# Shaping a minibinder against a Desmospora sulfurtransferase

A histidine on a surface loop marks this binding site, with valines, tyrosines and charged side chains around it. The target is a rhodanese-related sulfurtransferase from Desmospora, possibly just one domain of it, and the binder is a 94-residue minibinder.

Target sequence: MSQIREITAAMFADKIKKKELQHALLLDVREPREWKVYHVPGSVLIPLNSLSQRWPELEVGRELFVFCAHGVRSVYAVQWLAELKQWDLVHVNGGLAEVALHLEEKDLPPGADGSR

Starting binder: VRRFSSREDRAEELLSYGADAYIFGQGVPFSRSGDRRLYRIYEEGLRRFPEFFERFKRRLAEDPMNPYEPFRAALEEDPAERERFLRFLEEILR

Predicted starting complex, target first:
Amino acid sequence: MSQIREITAAMFADKIKKKELQHALLLDVREPREWKVYHVPGSVLIPLNSLSQRWPELEVGRELFVFCAHGVRSVYAVQWLAELKQWDLVHVNGGLAEVALHLEEKDLPPGADGSR
Amino acid sequence: VRRFSSREDRAEELLSYGADAYIFGQGVPFSRSGDRRLYRIYEEGLRRFPEFFERFKRRLAEDPMNPYEPFRAALEEDPAERERFLRFLEEILR
């Protein structure tokens, strides 16, 4: 069972601004409709209910940041992942709603349909 | 600072709070969520919208998938209740 580390929304936002996440996997477990409103560039979207089928898309060995909208769904995601394999897991507390408070809109652009 | 670009975008974000508040009420530690308003949404929402939450629970039990879509589907059954619920969320999240 993997150890689950935590990062505050402020610290995660700082890493986004400073481009300190290029080494990592950024796992967003929200729904596509939420992602289209805004997202973290470079992140992977795997809705929580698809994680059991799609986890093989995640490369073991890289630092794996897991987040959702409010830090609720992502708790279930990290717990499930931790029991599955040895991951380098980091939970983003507070979710993207809190992360966004420390960023400008351009840092979290809309998803594929960003013209809305 | 987050801006909403449309009514649909704002409604979608409000519904995200509603769905997560239900999950939060199932025992997610506050340190992981960070937003105490989720507790208020859960407690007050159950009291003020009991018929909606019964429909939501029934849909979730039939397919224990992501609670997001069952939550949305249960609200869509009653458009007037959906509007009242969105206003309720706006008041708490003000």
């Amino acid at each position: 069972m993997s150890q689950i580390r935590e990062i505050t929304a402020a610290m995660f936002a700082d890493k986004i601004k400073k481009k300190e996440l290029q080494h990592a996997l950024l796992l967003d477990v929200r729904e596509p409709r939420e992602w289209k409103v805004y997202h973290v560039p470079g992140s992977v979207l795997i809705p929580l209910n698809s994680l059991s089928q799609r986890w093989p898309e995640l490369e073991v060995g890289r630092e794996l940041f897991v987040f959702c909208a409010h830090g609720v769904r992502s708790v279930y995601a990290v717990q499930w992942l931790a029991e599955l394999k040895q991951w380098d897991l980091v939970h983003v507390n507070g979710g993207l709603a809190e992360v966004a408070l420390h960023l400008e809109e351009k840092d979290l652009p809309p998803g594929a349909d960003g013209s809305r | 600072v987050r801006r909403f670009s449309s009514r649909e975008d704002r409604a979608e974000e409000l519904l995200s709070y509603g769905a997560d508040a239900y999950i939060f009420g199932q025992g997610v530690p506050f340190s992981r969520s960070g937003d105490r308003r989720l507790y208020r949404i859960y407690e007050e929402g159950l009291r003020r919208f009991p018929e909606f939450f019964e429909r939501f629970k029934r849909r979730l039990a039939e397919d224990p998938m992501n609670p997001y879509e069952p939550f949305r589907a249960a609200l869509e059954e009653d458009p007037a209740e959906r509007e009242r619920f969105l206003r309720f969320l706006e008041e708490i999240l003000r």

Every structure and outcome here is computed, with no affinity measurement behind it. Each mutant is made from the running best and compared with it, and swaps are always in the binder.

## Helix 1 and the N-terminal loop

What follows from swapping aspartate 9 to glutamate and glutamate 12 to phenylalanine?

Prediction: The pair is expected to reduce affinity sharply and is dropped. In helix 1, Asp9 rests against target Val37 and Glu12 against target Arg33. The mutant cannot be placed reliably, so its contacts offer no explanation.

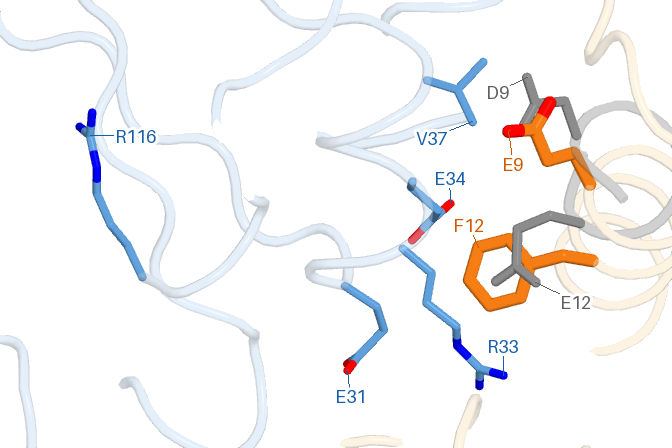
Aspartate 9 to glutamate and glutamate 12 to phenylalanine near target Arg33 and Val37, with old side chains gray, new ones orange and target residues blue. Here and below, any dashes link polar atoms that lie close in one sampled model; a bond that most other predictions lack is treated as absent in the text.

How about arginine 2 to tryptophan with tyrosine 17 to glutamine?

Prediction: A large loss of affinity is expected, so the starting design stays. Arg2, in the N-terminal loop, lies against target Tyr38, while Tyr17 in helix 1 meets target His70. Again the binding position is uncertain, and neither swap can be singled out.

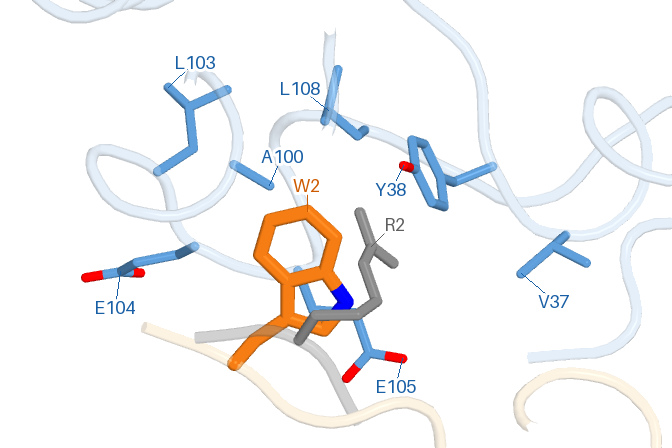
Arginine 2 to tryptophan near target Tyr38 and Glu105.

What if arginine 3 to lysine accompanies glutamate 12 to phenylalanine?

Prediction: This mutant is expected to reduce affinity greatly and is set aside. Arg3 hydrogen-bonds through its backbone to target Glu105, whereas Lys3 meets target Tyr38. Phe12 spreads across target Glu31, Arg33 and Glu34, and the salt bridge to Arg33 passes from binder Glu69 to Glu8. An aromatic ring may suit this charged patch poorly, though it is never tested alone.

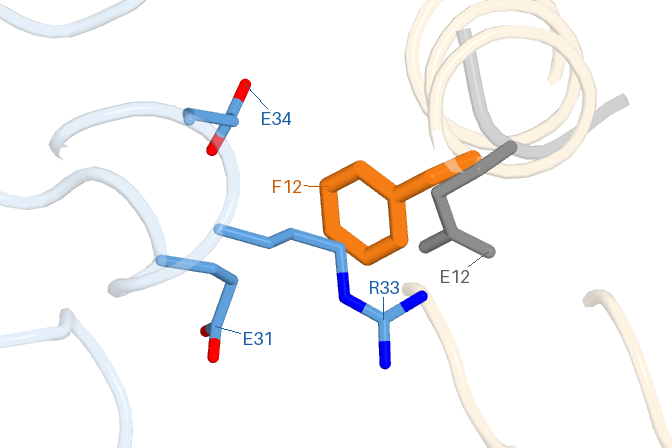
Glutamate 12 to phenylalanine beside target Glu31, Arg33 and Glu34, with the old binder laid onto the new pose.

## The loop after helix 1

What does phenylalanine 30 to threonine do?

Prediction: Affinity is expected to stay about level, and the swap is not kept. Neither side chain makes lasting contact with the target. Binder Ile23 loses touch with target Tyr76, apparently at little cost.

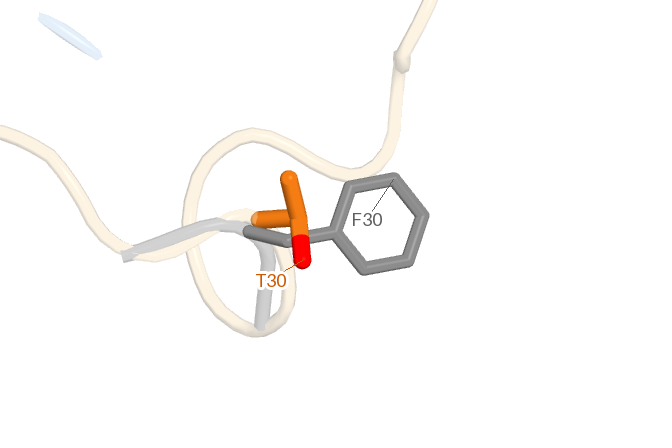
Phenylalanine 30 to threonine, with no target residue close enough to draw.

And aspartate 9 to serine with arginine 32 to alanine?

Prediction: These swaps are expected to reduce affinity and are discarded. Ser9 only grazes target Val37. Ala32 keeps the backbone hydrogen bond to target Gly94, but gives up arginine's salt bridge with target Glu6 and its packing against Val75 and His91. Either shortening could be responsible.

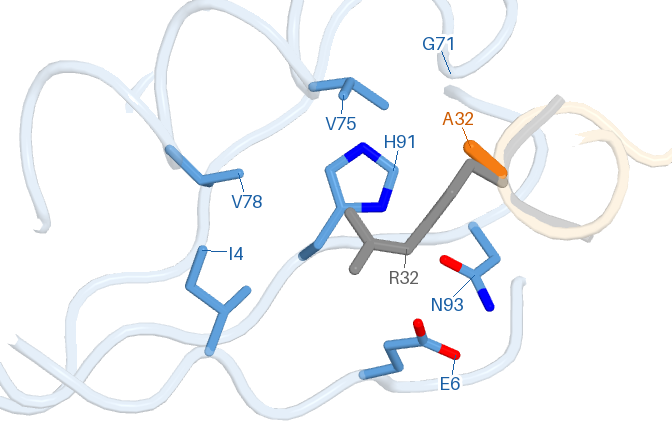
Arginine 32 to alanine near target Glu6, Val75 and His91.

## Around the target's Glu31 and Asn49

How does asparagine 66 to leucine fare?

Prediction: Lower affinity is expected, so Asn66 stays. Both side chains sit against target Asn49 from the loop before helix 4, and contacts alone do not explain the loss. Leucine cannot hydrogen-bond through its side chain, which may matter beside an amide.

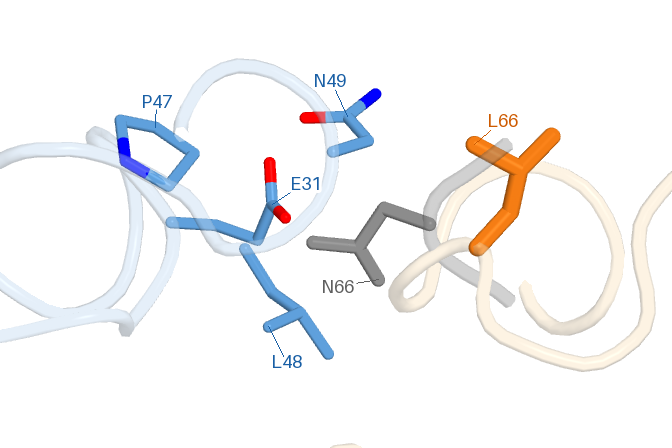
Asparagine 66 to leucine near target Glu31 and Asn49.

What comes of valine 1 to methionine with tyrosine 68 to valine?

Prediction: The mutant is expected to enhance affinity and becomes the running best. Residue 1 only brushes the target in either form. In helix 4, Tyr68 lies across target Glu31 and Glu34, while Val68 leaves Glu34 and adds a backbone hydrogen bond to Glu31. Binder Glu12 also reaches target Val37. The smaller residue may let the backbone approach, although the swaps share the credit.

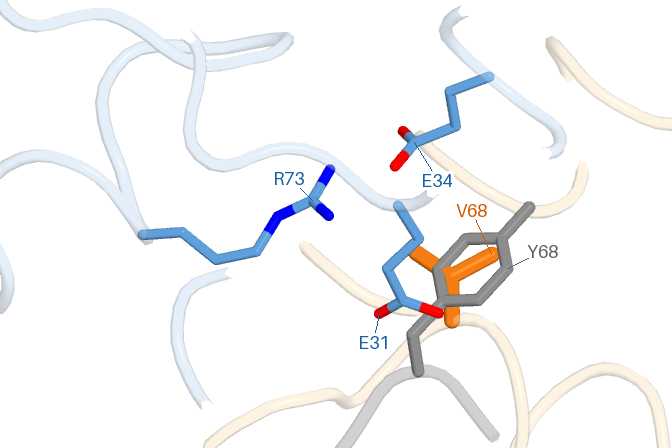
Tyrosine 68 to valine near target Glu31, Glu34 and Arg73.

What about asparagine 66 to histidine?

Prediction: This swap is expected to enhance affinity and is carried forward. By now Asn66 touches target Glu31 and hydrogen-bonds to both the side chain and backbone of target Asn49. His66 keeps the packing and the side-chain bond, and neighboring Met65 gains a backbone bond to Asn49. Histidine may seat the loop better by offering a broader face while staying polar, unlike leucine.

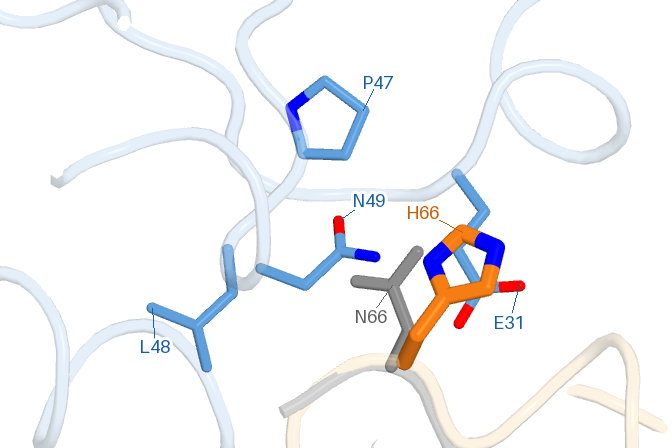
Asparagine 66 to histidine beside target Glu31, Pro47, Leu48 and Asn49.

What happens with valine 28 to isoleucine and methionine 65 to lysine?

Prediction: A steep fall in affinity is expected, and both are dropped. In the loop after helix 1, Ile28 keeps target Tyr76 but trades Val75 for Val72. Lys65 loses methionine's hold on target Leu48 and Asn49, backbone bond included. A charged tip plausibly suits Leu48 poorly, but the swaps are not separated.

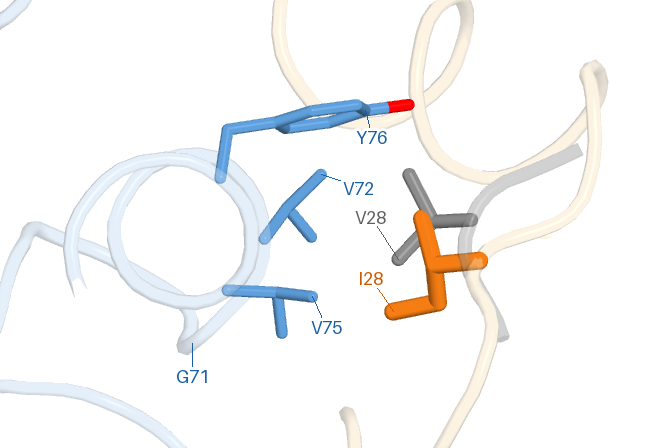
Valine 28 to isoleucine near target Val72, Val75 and Tyr76.

How do isoleucine 23 to leucine and histidine 66 to asparagine perform together?

Prediction: They are expected to reduce affinity substantially, leaving the running best unchanged. Leu23 in helix 1 retains target Val72 but loses Tyr76. Asn66 still touches target Asn49, without the hydrogen bond or the Glu31 contact. This agrees with the earlier preference for histidine, though Leu23 may contribute.

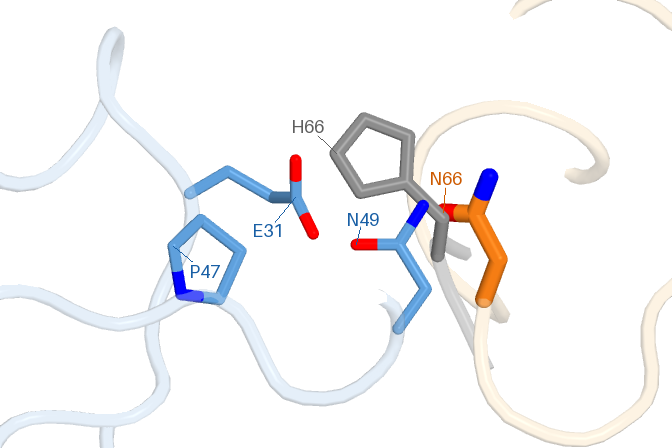
Histidine 66 to asparagine near target Glu31, Pro47 and Asn49.

## The Val72 patch and the binder's periphery

What is the effect of glutamate 13 to valine with glycine 34 to methionine?

Prediction: Enhanced affinity is expected, and both swaps join the running best. In helix 1, Val13 touches target Val37 more lightly than glutamate does. Met34 reaches target Gly71 and Val72 from a loop position that had no lasting contact, and binder Phe4 settles against target Val37 and Tyr38. The added nonpolar packing may outweigh the lost hydrogen bond between binder Ser16 and target Glu34.

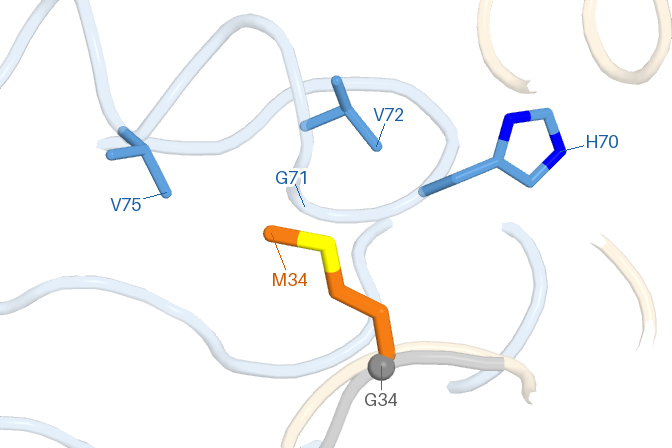
Glycine 34 to methionine near target His70, Gly71 and Val72.

And isoleucine 23 to leucine with serine 33 to arginine?

Prediction: No appreciable change in affinity is expected, so neither is kept. Leu23 loosens the contact with target Val72. The binder's new loop arginine keeps serine's contact with target Asn93 and adds a salt bridge to target Glu6. The effects may cancel, or both may be small.

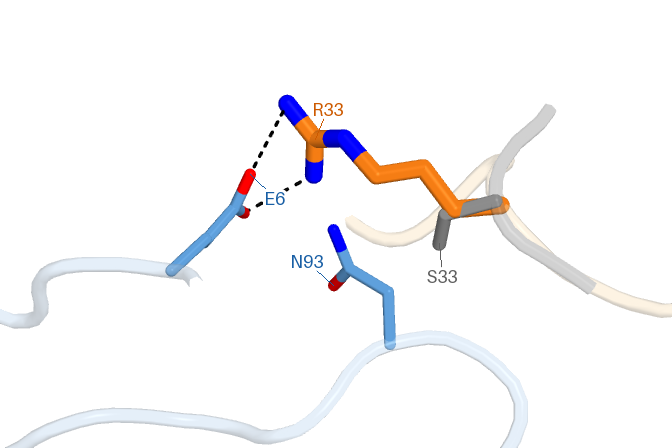
Serine 33 to arginine beside target Glu6 and Asn93.

What does arginine 87 to alanine change?

Prediction: Expected affinity is essentially the same, and Arg87 stays. This helix 5 position has no persistent target contact with either side chain.

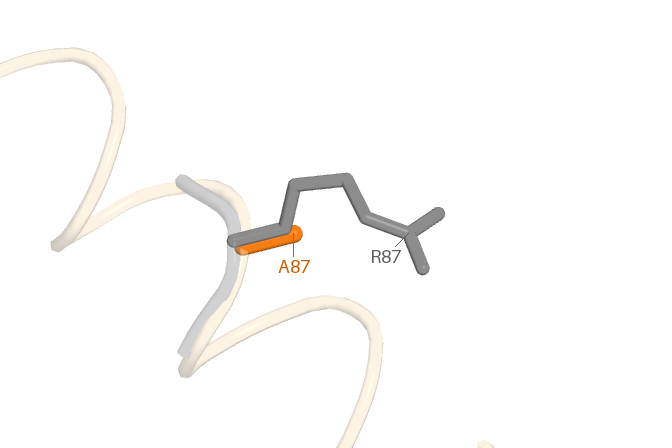
Arginine 87 to alanine, with no target residue within drawing distance.

What results from phenylalanine 24 to valine with phenylalanine 30 to threonine?

Prediction: The pair is expected to enhance affinity and is carried forward. Val24 in helix 1 keeps the contact with target Val72. Phe30 by now rests against target Val75, which Thr30 only skims. Binder Ser31 gains hydrogen bonds to the backbones of target Gly71 and Gly94, while Met34 leaves Gly71. Less bulk may let the loop lie closer. Thr30 alone made little difference in an earlier design, so Val24 or the changed surroundings probably matter.

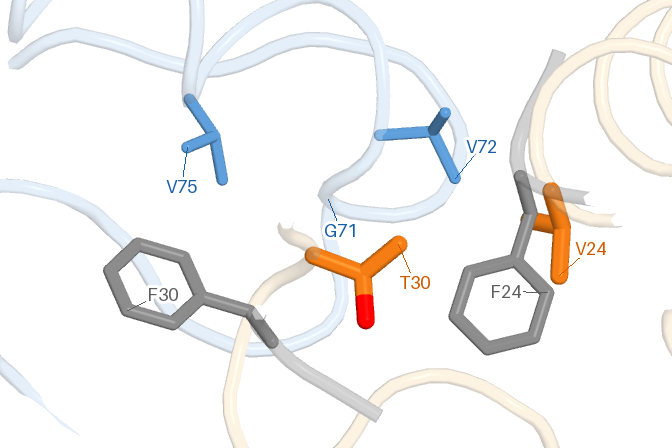
Phenylalanine 24 to valine and phenylalanine 30 to threonine near target Gly71, Val72 and Val75.

## Polar contacts across the interface

What about valine 68 to tyrosine with glutamate 69 to arginine?

Prediction: Affinity is expected to drop markedly, and the mutant is discarded. Tyr68 regains target Glu34 and Arg69 forms a salt bridge with target Glu31, but both helix 4 positions lose their backbone hydrogen bonds to Glu31. Binder Asp63 also lets go of target Asn49. The new charge pairing apparently cannot compensate.

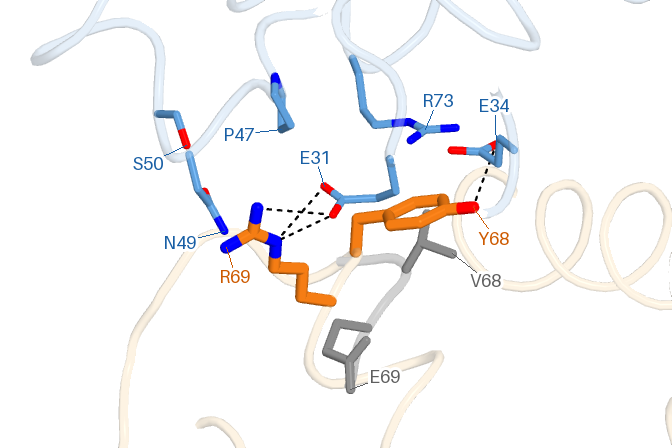
Valine 68 to tyrosine and glutamate 69 to arginine near target Glu31, Glu34 and Asn49, with the old binder laid onto the new pose.

How does aspartate 9 to threonine with aspartate 20 to alanine turn out?

Prediction: These swaps are expected to reduce affinity severely and are not kept. Thr9 makes only glancing contact with target Val37. From helix 1, Asp20 hydrogen-bonds to target His70, touches Val72 and forms a salt bridge with Arg73. Ala20 merely rests against His70, and the binder shifts. Losing the carboxylate is a likely cause, though Thr9 is not ruled out.

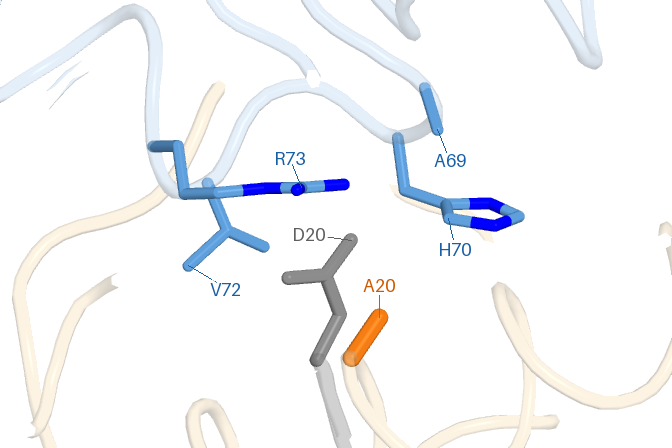
Aspartate 20 to alanine near target His70, Val72 and Arg73.

What follows from valine 28 to leucine with arginine 32 to glutamate?

Prediction: Reduced affinity is expected, so both are dropped. Leu28 loses valine's faint contact with target Val72. Arg32 by now only brushes target Glu6, but Glu32 brings a like charge close to it. Repulsion may help explain why binder Ser31 loses its bonds to target Gly71 and Gly94.

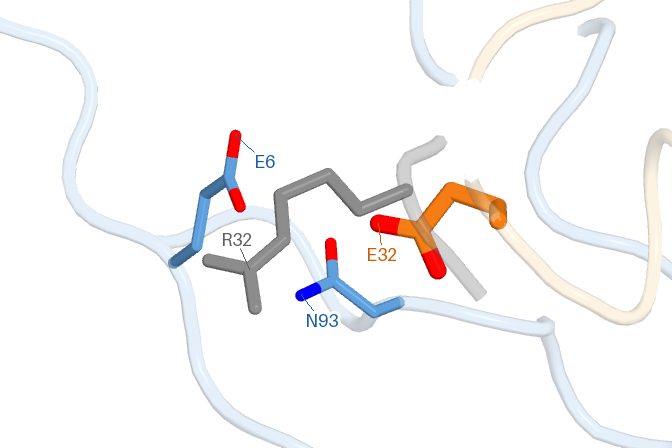
Arginine 32 to glutamate beside target Glu6 and Asn93.

And arginine 2 to proline with histidine 66 to asparagine?

Prediction: This mutant is expected to reduce affinity and is set aside. Pro2 meets target Tyr38 and Ala100, whereas Arg2 lies against target Glu105. Asn66 keeps the packing with target Glu31 and Asn49 but loses the hydrogen bond, again consistent with a preference for histidine.

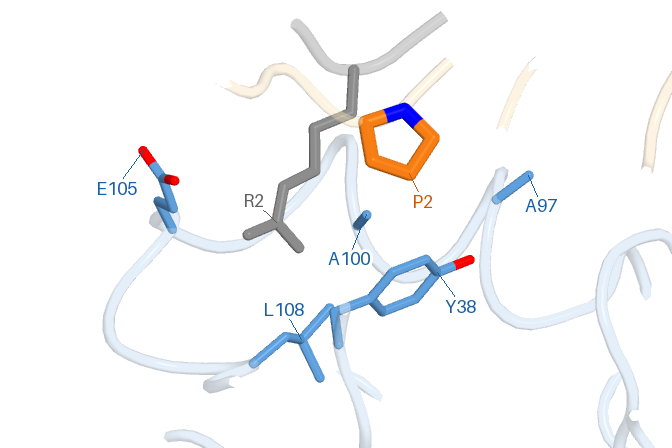
Arginine 2 to proline near target Tyr38, Ala100 and Glu105.

## The assembled complex

The overall best carries Met1, Val13, Val24, Thr30, Met34, His66 and Val68. Its interface is modelled with confidence, and it is expected to enhance affinity greatly over the starting design.

Final binder: MRRFSSREDRAEVLLSYGADAYIVGQGVPTSRSMDRRLYRIYEEGLRRFPEFFERFKRRLAEDPMHPVEPFRAALEEDPAERERFLRFLEEILR

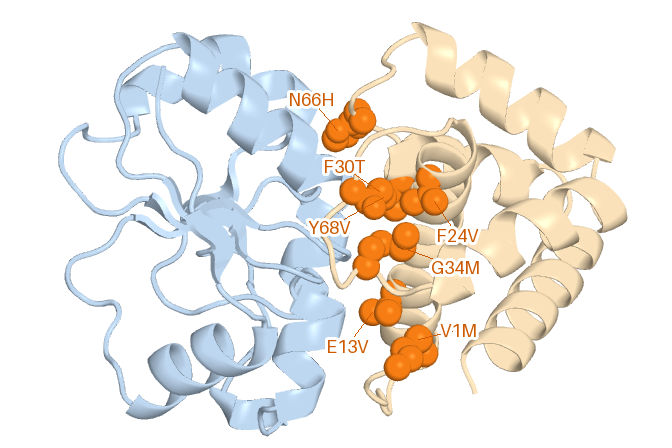
The whole final complex, with the target pale blue, the binder pale orange and side chains that differ from the start as orange spheres.

## What this target wants from a binder

At the center, the predictions favor an acidic side chain at binder position 20, bridging target His70 and Arg73. Tyr17 and Leu38 of the binder also lie against His70, while nonpolar Ile23 and Val24 cover target Val72. Small residues at binder positions 24 and 30 are favored together, with Ser31 bonding to the target backbone at Gly71 and Gly94.

Around target Asn49, the predictions favor a polar ring at binder position 66, with histidine ahead of asparagine and leucine. It works alongside Asp63, which hydrogen-bonds to Asn49, and nonpolar Met65, which covers target Leu48. Compact valine at binder position 68 accompanies backbone bonds from positions 68 and 69 to target Glu31. Binder Phe4, Asp9 and Glu12 hold the edge formed by target Arg33, Val37 and Tyr38.

The clearest swap to avoid is leucine at binder position 66. Evidence from paired swaps also argues against phenylalanine at 12, alanine at 20, alanine or glutamate at 32, lysine at 65, tyrosine at 68 with arginine at 69, and the replacements tried for Arg2, Asp9 and Val28. An added salt bridge does not guarantee better predicted affinity here, especially when backbone hydrogen bonds are lost.